User: One arginine on a helix of the target, the acetolactate synthase small subunit from unclassified Candidatus Omnitrophota, touches both chains of an antibody Fv.

The target is: MASERHTISCLVENHFGVLSRVSGLISARGFNIDSLTVSTTEDPTISRMTIVVDADALKLEQVKHQLYRLIDVIDVQELREGAFIDRELLLARVNANGAARAELERVASQFGGKLADAGDRSVVIEASGDTKTLDRLVERLKPHGITKLVRTGRVALEK

The starting Fv is: VH: EVQLVESGGGLVQPGGSLRLSCAASGYTFSKGAINWVRQAPGKGLEWVGWIQARTGYPTYAADFKRRFTFSLDTSKSTAYLQMNSLRAEDTAVYYCAKYVSAEEHPFENVMVWGQGTLVTVSS VL: DIQMTQSPSSLSASVGDRVTITCSASQDIGKDLNWYQQKPGKAPKVLIYFASYLLSGVPSRFSGSGSGTDFTLTISSLQPEDFATYYCQQDVVTPLTFGQGTKVEIK

The two are predicted to dock like this:
Amino acid sequence: MASERHTISCLVENHFGVLSRVSGLISARGFNIDSLTVSTTEDPTISRMTIVVDADALKLEQVKHQLYRLIDVIDVQELREGAFIDRELLLARVNANGAARAELERVASQFGGKLADAGDRSVVIEASGDTKTLDRLVERLKPHGITKLVRTGRVALEK
Amino acid sequence: EVQLVESGGGLVQPGGSLRLSCAASGYTFSKGAINWVRQAPGKGLEWVGWIQARTGYPTYAADFKRRFTFSLDTSKSTAYLQMNSLRAEDTAVYYCAKYVSAEEHPFENVMVWGQGTLVTVSS
Amino acid sequence: DIQMTQSPSSLSASVGDRVTITCSASQDIGKDLNWYQQKPGKAPKVLIYFASYLLSGVPSRFSGSGSGTDFTLTISSLQPEDFATYYCQQDVVTPLTFGQGTKVEIK
Repeated sequence: MASERHTISCLVENHFGVLSRVSGLISARGFNIDSLTVSTTEDPTISRMTIVVDADALKLEQVKHQLYRLIDVIDVQELREGAFIDRELLLARVNANGAARAELERVASQFGGKLADAGDRSVVIEASGDTKTLDRLVERLKPHGITKLVRTGRVALEK
Repeated sequence: EVQLVESGGGLVQPGGSLRLSCAASGYTFSKGAINWVRQAPGKGLEWVGWIQARTGYPTYAADFKRRFTFSLDTSKSTAYLQMNSLRAEDTAVYYCAKYVSAEEHPFENVMVWGQGTLVTVSS
Repeated sequence: DIQMTQSPSSLSASVGDRVTITCSASQDIGKDLNWYQQKPGKAPKVLIYFASYLLSGVPSRFSGSGSGTDFTLTISSLQPEDFATYYCQQDVVTPLTFGQGTKVEIK
């Protein structure tokens, strides 16, 4: 079966060791995790994990089942394409010289971002947006030479 | 330590109804799911389903979802299995069970089982 | 659903014998397989989880092996308290499914 990216929203008790349990489960089974983000919710005793997994249908069911059986997990929900809002923050250091710098400013602006730092030989581009938009920005930046790329990973909220 | 105690089994006529209880103790009841598993006399084990204790969201094995309903009373730390339209083939010992962390591999879980309660469906 | 097939359905053995029970899954379940022991009138008890991990307090004569579709429970030297029925169970997806059991009887 073909592998696809899936977004899972997982509510957990906010205790020491919860992230370690989730990562241990993932490691023991070799799930292909694209990103994992975690922060507290409006209830400070509860955290939300947003997990982007690359899986076929059977593997996705396995991931959901394995998460559900962890004692600190309160709820597991798959977020379907088109039924959630997602955002991510990106910082990229990109090689730049005089003429390339102006083009990089234009590219950043096209993606709703900006130059966060400008040096003699490189710039740092900052952008926020949905994961797909930031993926396109990365592809647009690659020809200039990306020397460092930092992405937060997806946060997502159902519509 | 996690303890589960089933009750409410007994003799019931075909077509009848019965509610089983699973009293839980030794942990925070909202953590994790309560599973129901049955075993007909002299037969193997059959998973009936589970209910997530915090959300109340149930998952049923396909053969049971029309006749069986899970519910909770969080104030009593108790899960319930409501069985309706009972048939002779529903005669079994009914267990509740819950995952707990494995001591030596805490990323893994194992099931802790109650003692079971016998349901007999007979004229 | 994932079907679990145990072999043999029963066996007779003497104290001190080496006993091997096999379990086959209808599809790849990785190592998400548990082994249970059940004595008459009692609930099942976990012996082995994650195919090969021995639950704390279970005697070291019990061992489990395998991954994917084929799994084995071995009792290296059968003891009187080991006469019971043994079940494998996949824990990879719902519905959770069990093998039909292997009854180990005294010869």

What surrounds that arginine?

Expert: Every structure and binding effect described here comes from computation, not measurement. With each chain numbered sequentially rather than by an antibody scheme, the residue is target Arg69. It forms salt bridges with heavy Glu108, light Asp32 and light Asp91, and heavy Tyr99 rests against it.

User: Would ordering asparagine in place of light Asp91 give me a better binder than the starting design, our first template?

Expert: No, a far worse one is predicted. Asp91, in CDR-L3, pairs with target Arg69 and hydrogen-bonds to His65 and Gln66. Asparagine has nearly the same shape but no charge, and this candidate has no reliable modelled pose, which suggests the charge matters.

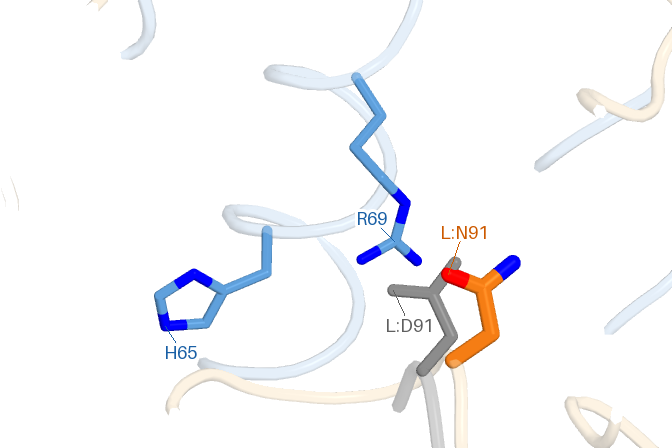
Asparagine in place of light Asp91 near target His65 and Arg69, with the old side chain gray, the new one orange and target residues blue. The close-ups each come from a single predicted structure, whose polar contacts are dashed; the text follows the consensus of the predictions, so the two can differ.

User: What's the likely effect of isoleucine in place of light Val92?

Expert: Likely no real change in predicted binding. Both side chains lie against target Gln62. The candidate adds a backbone hydrogen bond to Gln66, and heavy Gln52 gains a bond to the backbone of target Val73, without evident benefit. Valine stays.

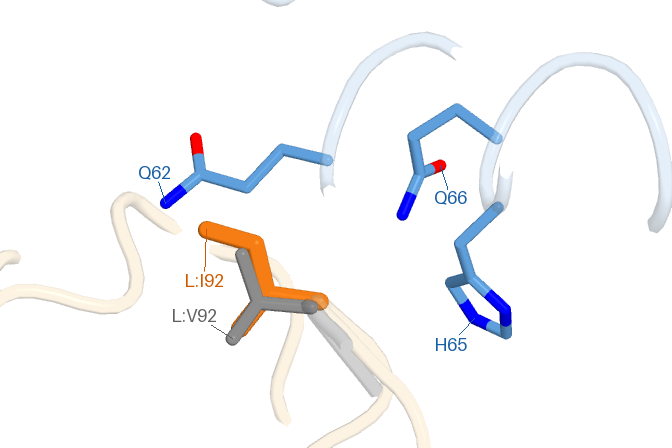
Isoleucine in place of light Val92, with target Gln62, His65 and Gln66.

User: Would aspartate in place of heavy Glu108 leave the Fv binding any differently from the template?

Expert: Yes, more weakly, by prediction. Either acid bridges from CDR-H3 to target Arg29 and Arg69, but neighboring heavy Phe107 loses touch with target Ser20. The shorter side chain may make the loop shift to keep its salt bridges, though the contacts don't settle that. Glutamate stays.

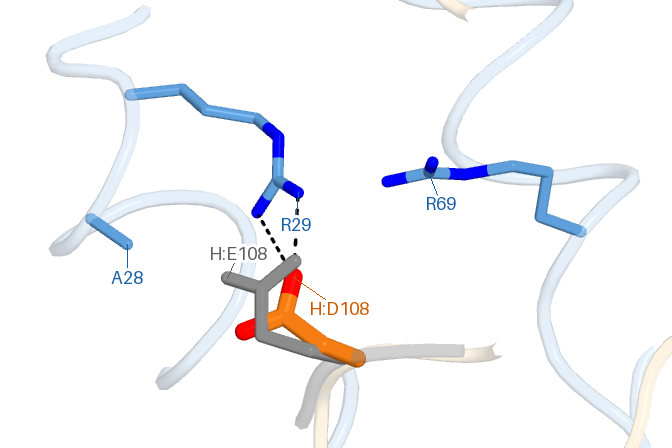
Aspartate in place of heavy Glu108, with target Ala28, Arg29 and Arg69.

User: Does tryptophan in place of heavy Phe107 cost us anything in binding?

Expert: No, it gains predicted binding. Phenylalanine covers Ser20, Arg21 and Gly24 on a target helix, while tryptophan covers Arg21, Gly24 and Leu25. Glycine leaves room for a large neighbor, and reaching Leu25 plausibly improves the fit. This candidate becomes the template.

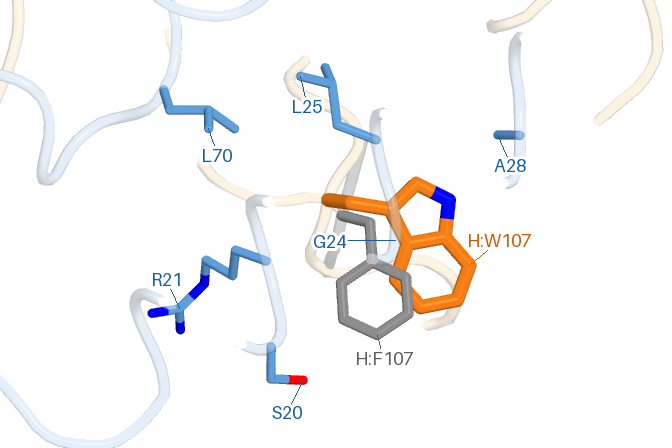
Tryptophan in place of heavy Phe107, with target Ser20, Arg21, Gly24, Leu25, Ala28 and Leu70.

User: Is the effect of glutamine in place of light Asp91 on affinity positive, negative, or null?

Expert: Strongly negative in the prediction. Aspartate's contacts with target His65, Gln66 and Arg69 give way to a complex that cannot be placed with confidence. Glutamine is both neutral and longer, so it probably forfeits the salt bridge and fits poorly too. The template stands.

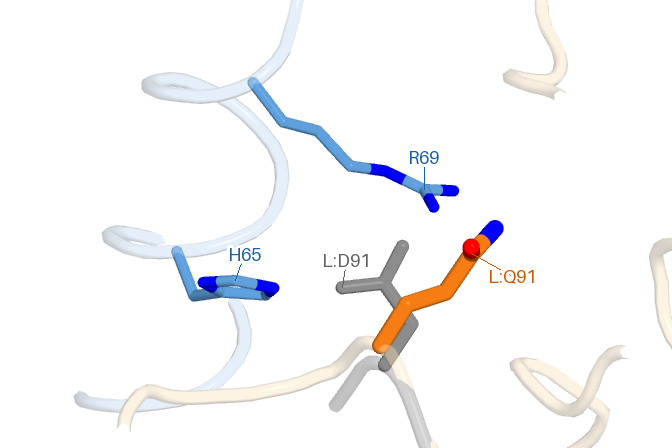
Glutamine in place of light Asp91, laid onto the earlier design's pose, with target His65 and Arg69.

User: True or false: asparagine in place of light Asp91, now alongside heavy Trp107, would cost some binding.

Expert: True, predicted binding is lost. This time there is a pose, with Asn91 hydrogen-bonding to target Gln66 and Arg69. But the bonds to His65 and the salt bridge go, and heavy Glu108 and light Asp32 also lose their bridges to Arg69. Aspartate seems to hold that arginine in position for the other acids, and it stays.

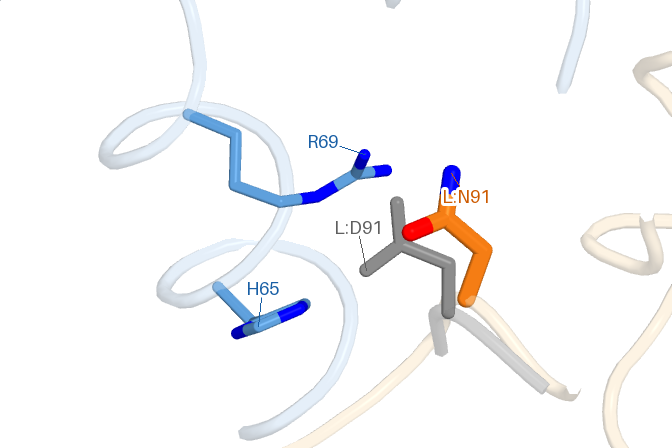
Asparagine in place of light Asp91, with target His65 and Arg69.

User: Would ordering glutamine in place of heavy Trp107 give me a better binder than I have now?

Expert: No, an equivalent one is expected. Glutamine lies along the same target residues, Arg21, Gly24 and Leu25. An aromatic ring therefore looks unnecessary, and the reach to Leu25, which both share and phenylalanine lacks, may be what counts. The template keeps tryptophan.

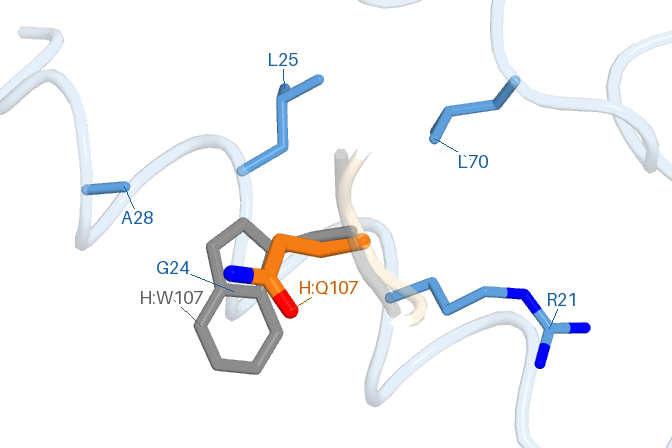
Glutamine in place of heavy Trp107, with target Arg21, Gly24, Leu25, Ala28 and Leu70.

User: What's the likely effect of leucine in place of light Phe50?

Expert: Likely a loss in modelled binding. In the template this CDR-L2 ring sits against target Ala28 and Arg29, whereas leucine only grazes Arg29. Light Asp32 also loses a hydrogen bond to target Gln66. A broad, flat face probably covers the arginine better than a branched chain, so phenylalanine stays.

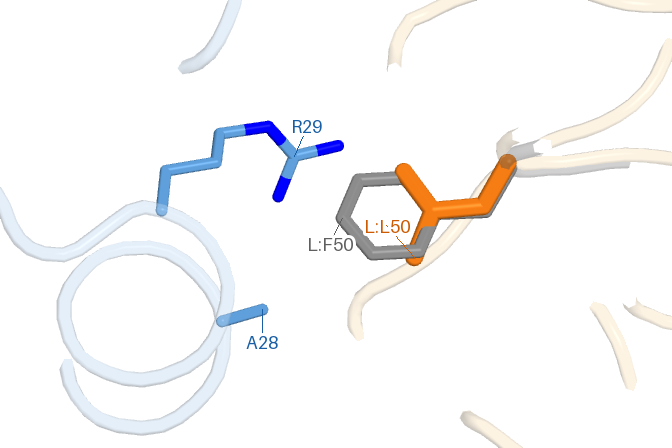
Leucine in place of light Phe50, with target Ala28 and Arg29.

User: Would threonine in place of heavy Asn109 change how the Fv binds?

Expert: Yes, it is predicted to bind more strongly. In the current template, Asn109 only brushes target Arg69, Leu70 and Ile71. Threonine hydrogen-bonds to Arg69 through both backbone and side chain, so its compact, hydroxyl-bearing shape appears better matched to the space. This candidate is the new template.

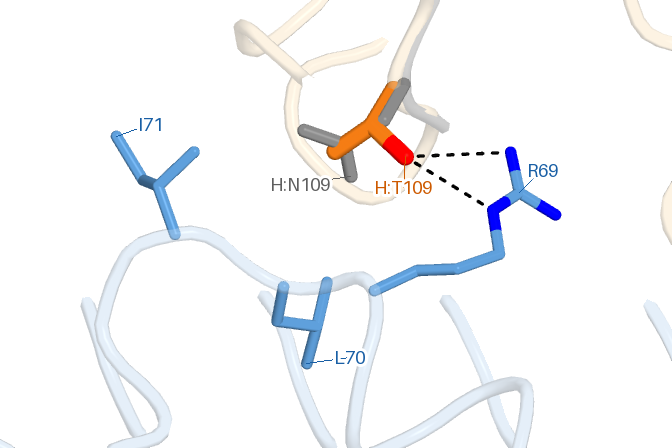
Threonine in place of heavy Asn109, with target Arg69, Leu70 and Ile71.

User: Does tyrosine in place of heavy Pro106 cost us anything?

Expert: Yes, a great deal of predicted binding is lost. Proline makes only light contact with target Arg21, while tyrosine presses against Arg21 and Leu70, and the bond from light Asp32 to target Gln66 disappears. The added packing doesn't explain the loss. Proline's rigid ring may shape CDR-H3 for the residues that follow, and it stays.

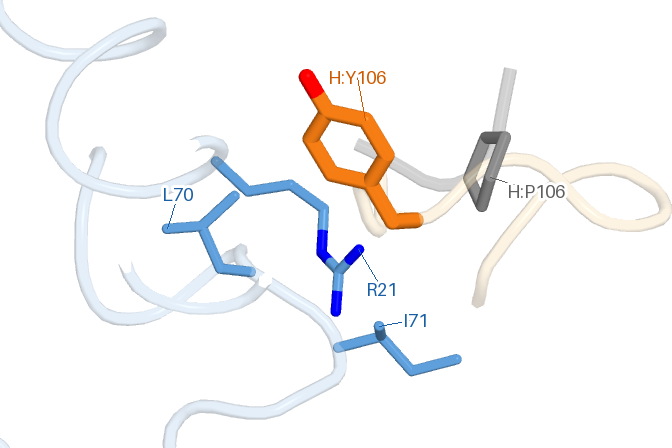
Tyrosine in place of heavy Pro106, with the old binder laid onto the new pose beside target Arg21, Leu70 and Ile71.

User: Is the effect of methionine in place of heavy Trp50 positive, negative, or null?

Expert: Null, as computed. Tryptophan, in CDR-H2, leans on target His65 and Tyr68, while methionine makes no lasting contact, so that packing seems dispensable. Light Asp32 loses its bond to target Gln66 here too, which argues against blaming that bond for the earlier losses. Tryptophan is kept.

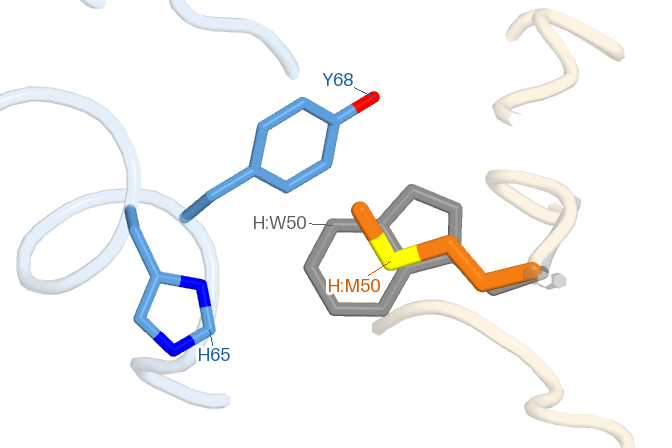
Methionine in place of heavy Trp50, with target His65 and Tyr68.

User: True or false: lysine in place of heavy Gln52, together with arginine in place of heavy Ser101, would cost some binding.

Expert: False; the pair gains predicted binding. Gln52 touches target Tyr68 and bonds to the backbone of Ile74. Lysine keeps the Tyr68 packing and bonds instead to the backbones of Tyr68, Leu70 and Val73, where carbonyl oxygens near a helix end would suit its positive tip.

Ser101 hardly reaches target Arg21 and Ile71. Arginine lies against both and forms a salt bridge with Asp72, despite the like charge of Arg21 nearby. Heavy Trp50 also gains contact with target Arg69, and heavy Thr109 with Ile71. Neither replacement appears alone, so the credit can't be divided, and both enter the template.

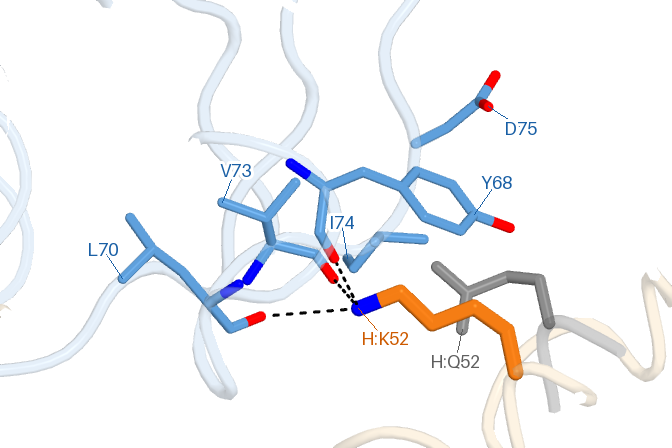
Lysine in place of heavy Gln52, with target Tyr68, Leu70, Val73, Ile74 and Asp75.

User: Would ordering glycine in place of light Thr94 give me a better binder?

Expert: No, the prediction is an equivalent one. Threonine skims target His65, and glycine bonds to it through the backbone. Elsewhere, heavy Lys31 gains a salt bridge with target Glu13, and light Val92 takes over from light Asp32 in bonding to Gln66. The threonine side chain seems to contribute little, but the template is unchanged.

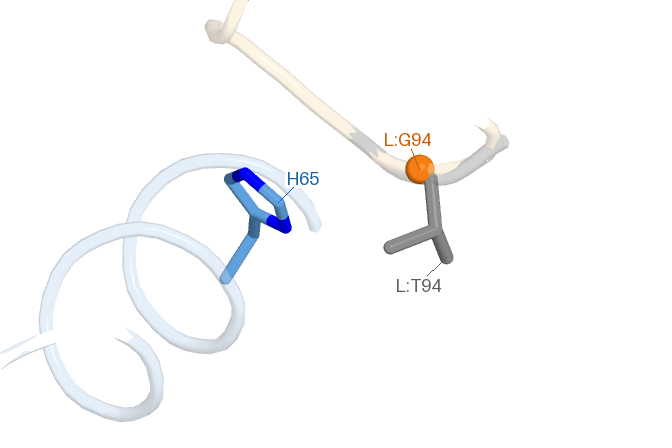
Glycine in place of light Thr94, with target His65.

User: What's the likely effect of glycine in place of heavy Ala33?

Expert: Likely no real change in computed binding. Neither residue keeps contact with the target from this CDR-H1 position. Target Gln66 again switches from light Asp32 to light Val92, and heavy Trp50 slips off target His65, with no apparent net effect. Alanine stays.

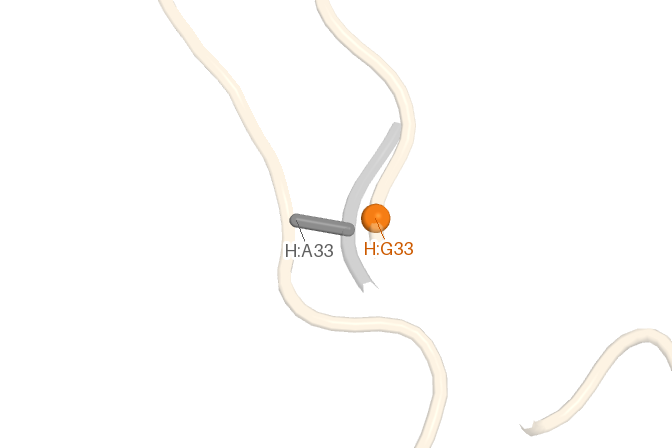
Glycine in place of heavy Ala33, with no target residue close enough to be drawn.

User: Which design comes out best, and what does this target want from a binder?

Expert: The best carries heavy Lys52, Arg101, Trp107 and Thr109 with the original light chain. It is predicted to bind far better than the start, with a confidently modelled interface.

Its sequence is: VH: EVQLVESGGGLVQPGGSLRLSCAASGYTFSKGAINWVRQAPGKGLEWVGWIKARTGYPTYAADFKRRFTFSLDTSKSTAYLQMNSLRAEDTAVYYCAKYVRAEEHPWETVMVWGQGTLVTVSS VL: DIQMTQSPSSLSASVGDRVTITCSASQDIGKDLNWYQQKPGKAPKVLIYFASYLLSGVPSRFSGSGSGTDFTLTISSLQPEDFATYYCQQDVVTPLTFGQGTKVEIK

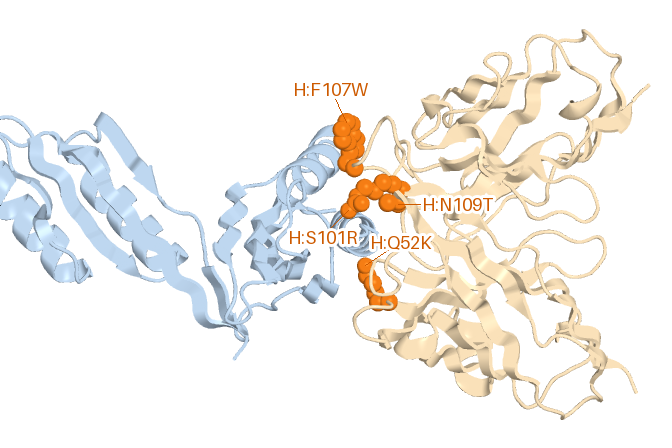
The whole final complex, with the target pale blue, the binder pale orange and side chains that differ from the start as orange spheres.

The predictions favor acids around target Arg69 and Arg29: aspartate at light 91 and the longer glutamate at heavy 108, joined by light Asp32, which no candidate tests. They favor a flat ring at light 50 over target Ala28 and Arg29, a side chain at heavy 107 that reaches Leu25, and threonine at heavy 109 bonding to Arg69. Lysine at heavy 52 and arginine at heavy 101 are favored as a pair, facing the target backbone around Leu70 and the charge of Asp72.

Heavy 33 and 50 and light 92 and 94 tolerate the replacements tried. The predictions argue against neutral amides at light 91, a shorter acid at heavy 108, leucine at light 50, and trading heavy Pro106 for a bulky tyrosine, even though it touches more of the target.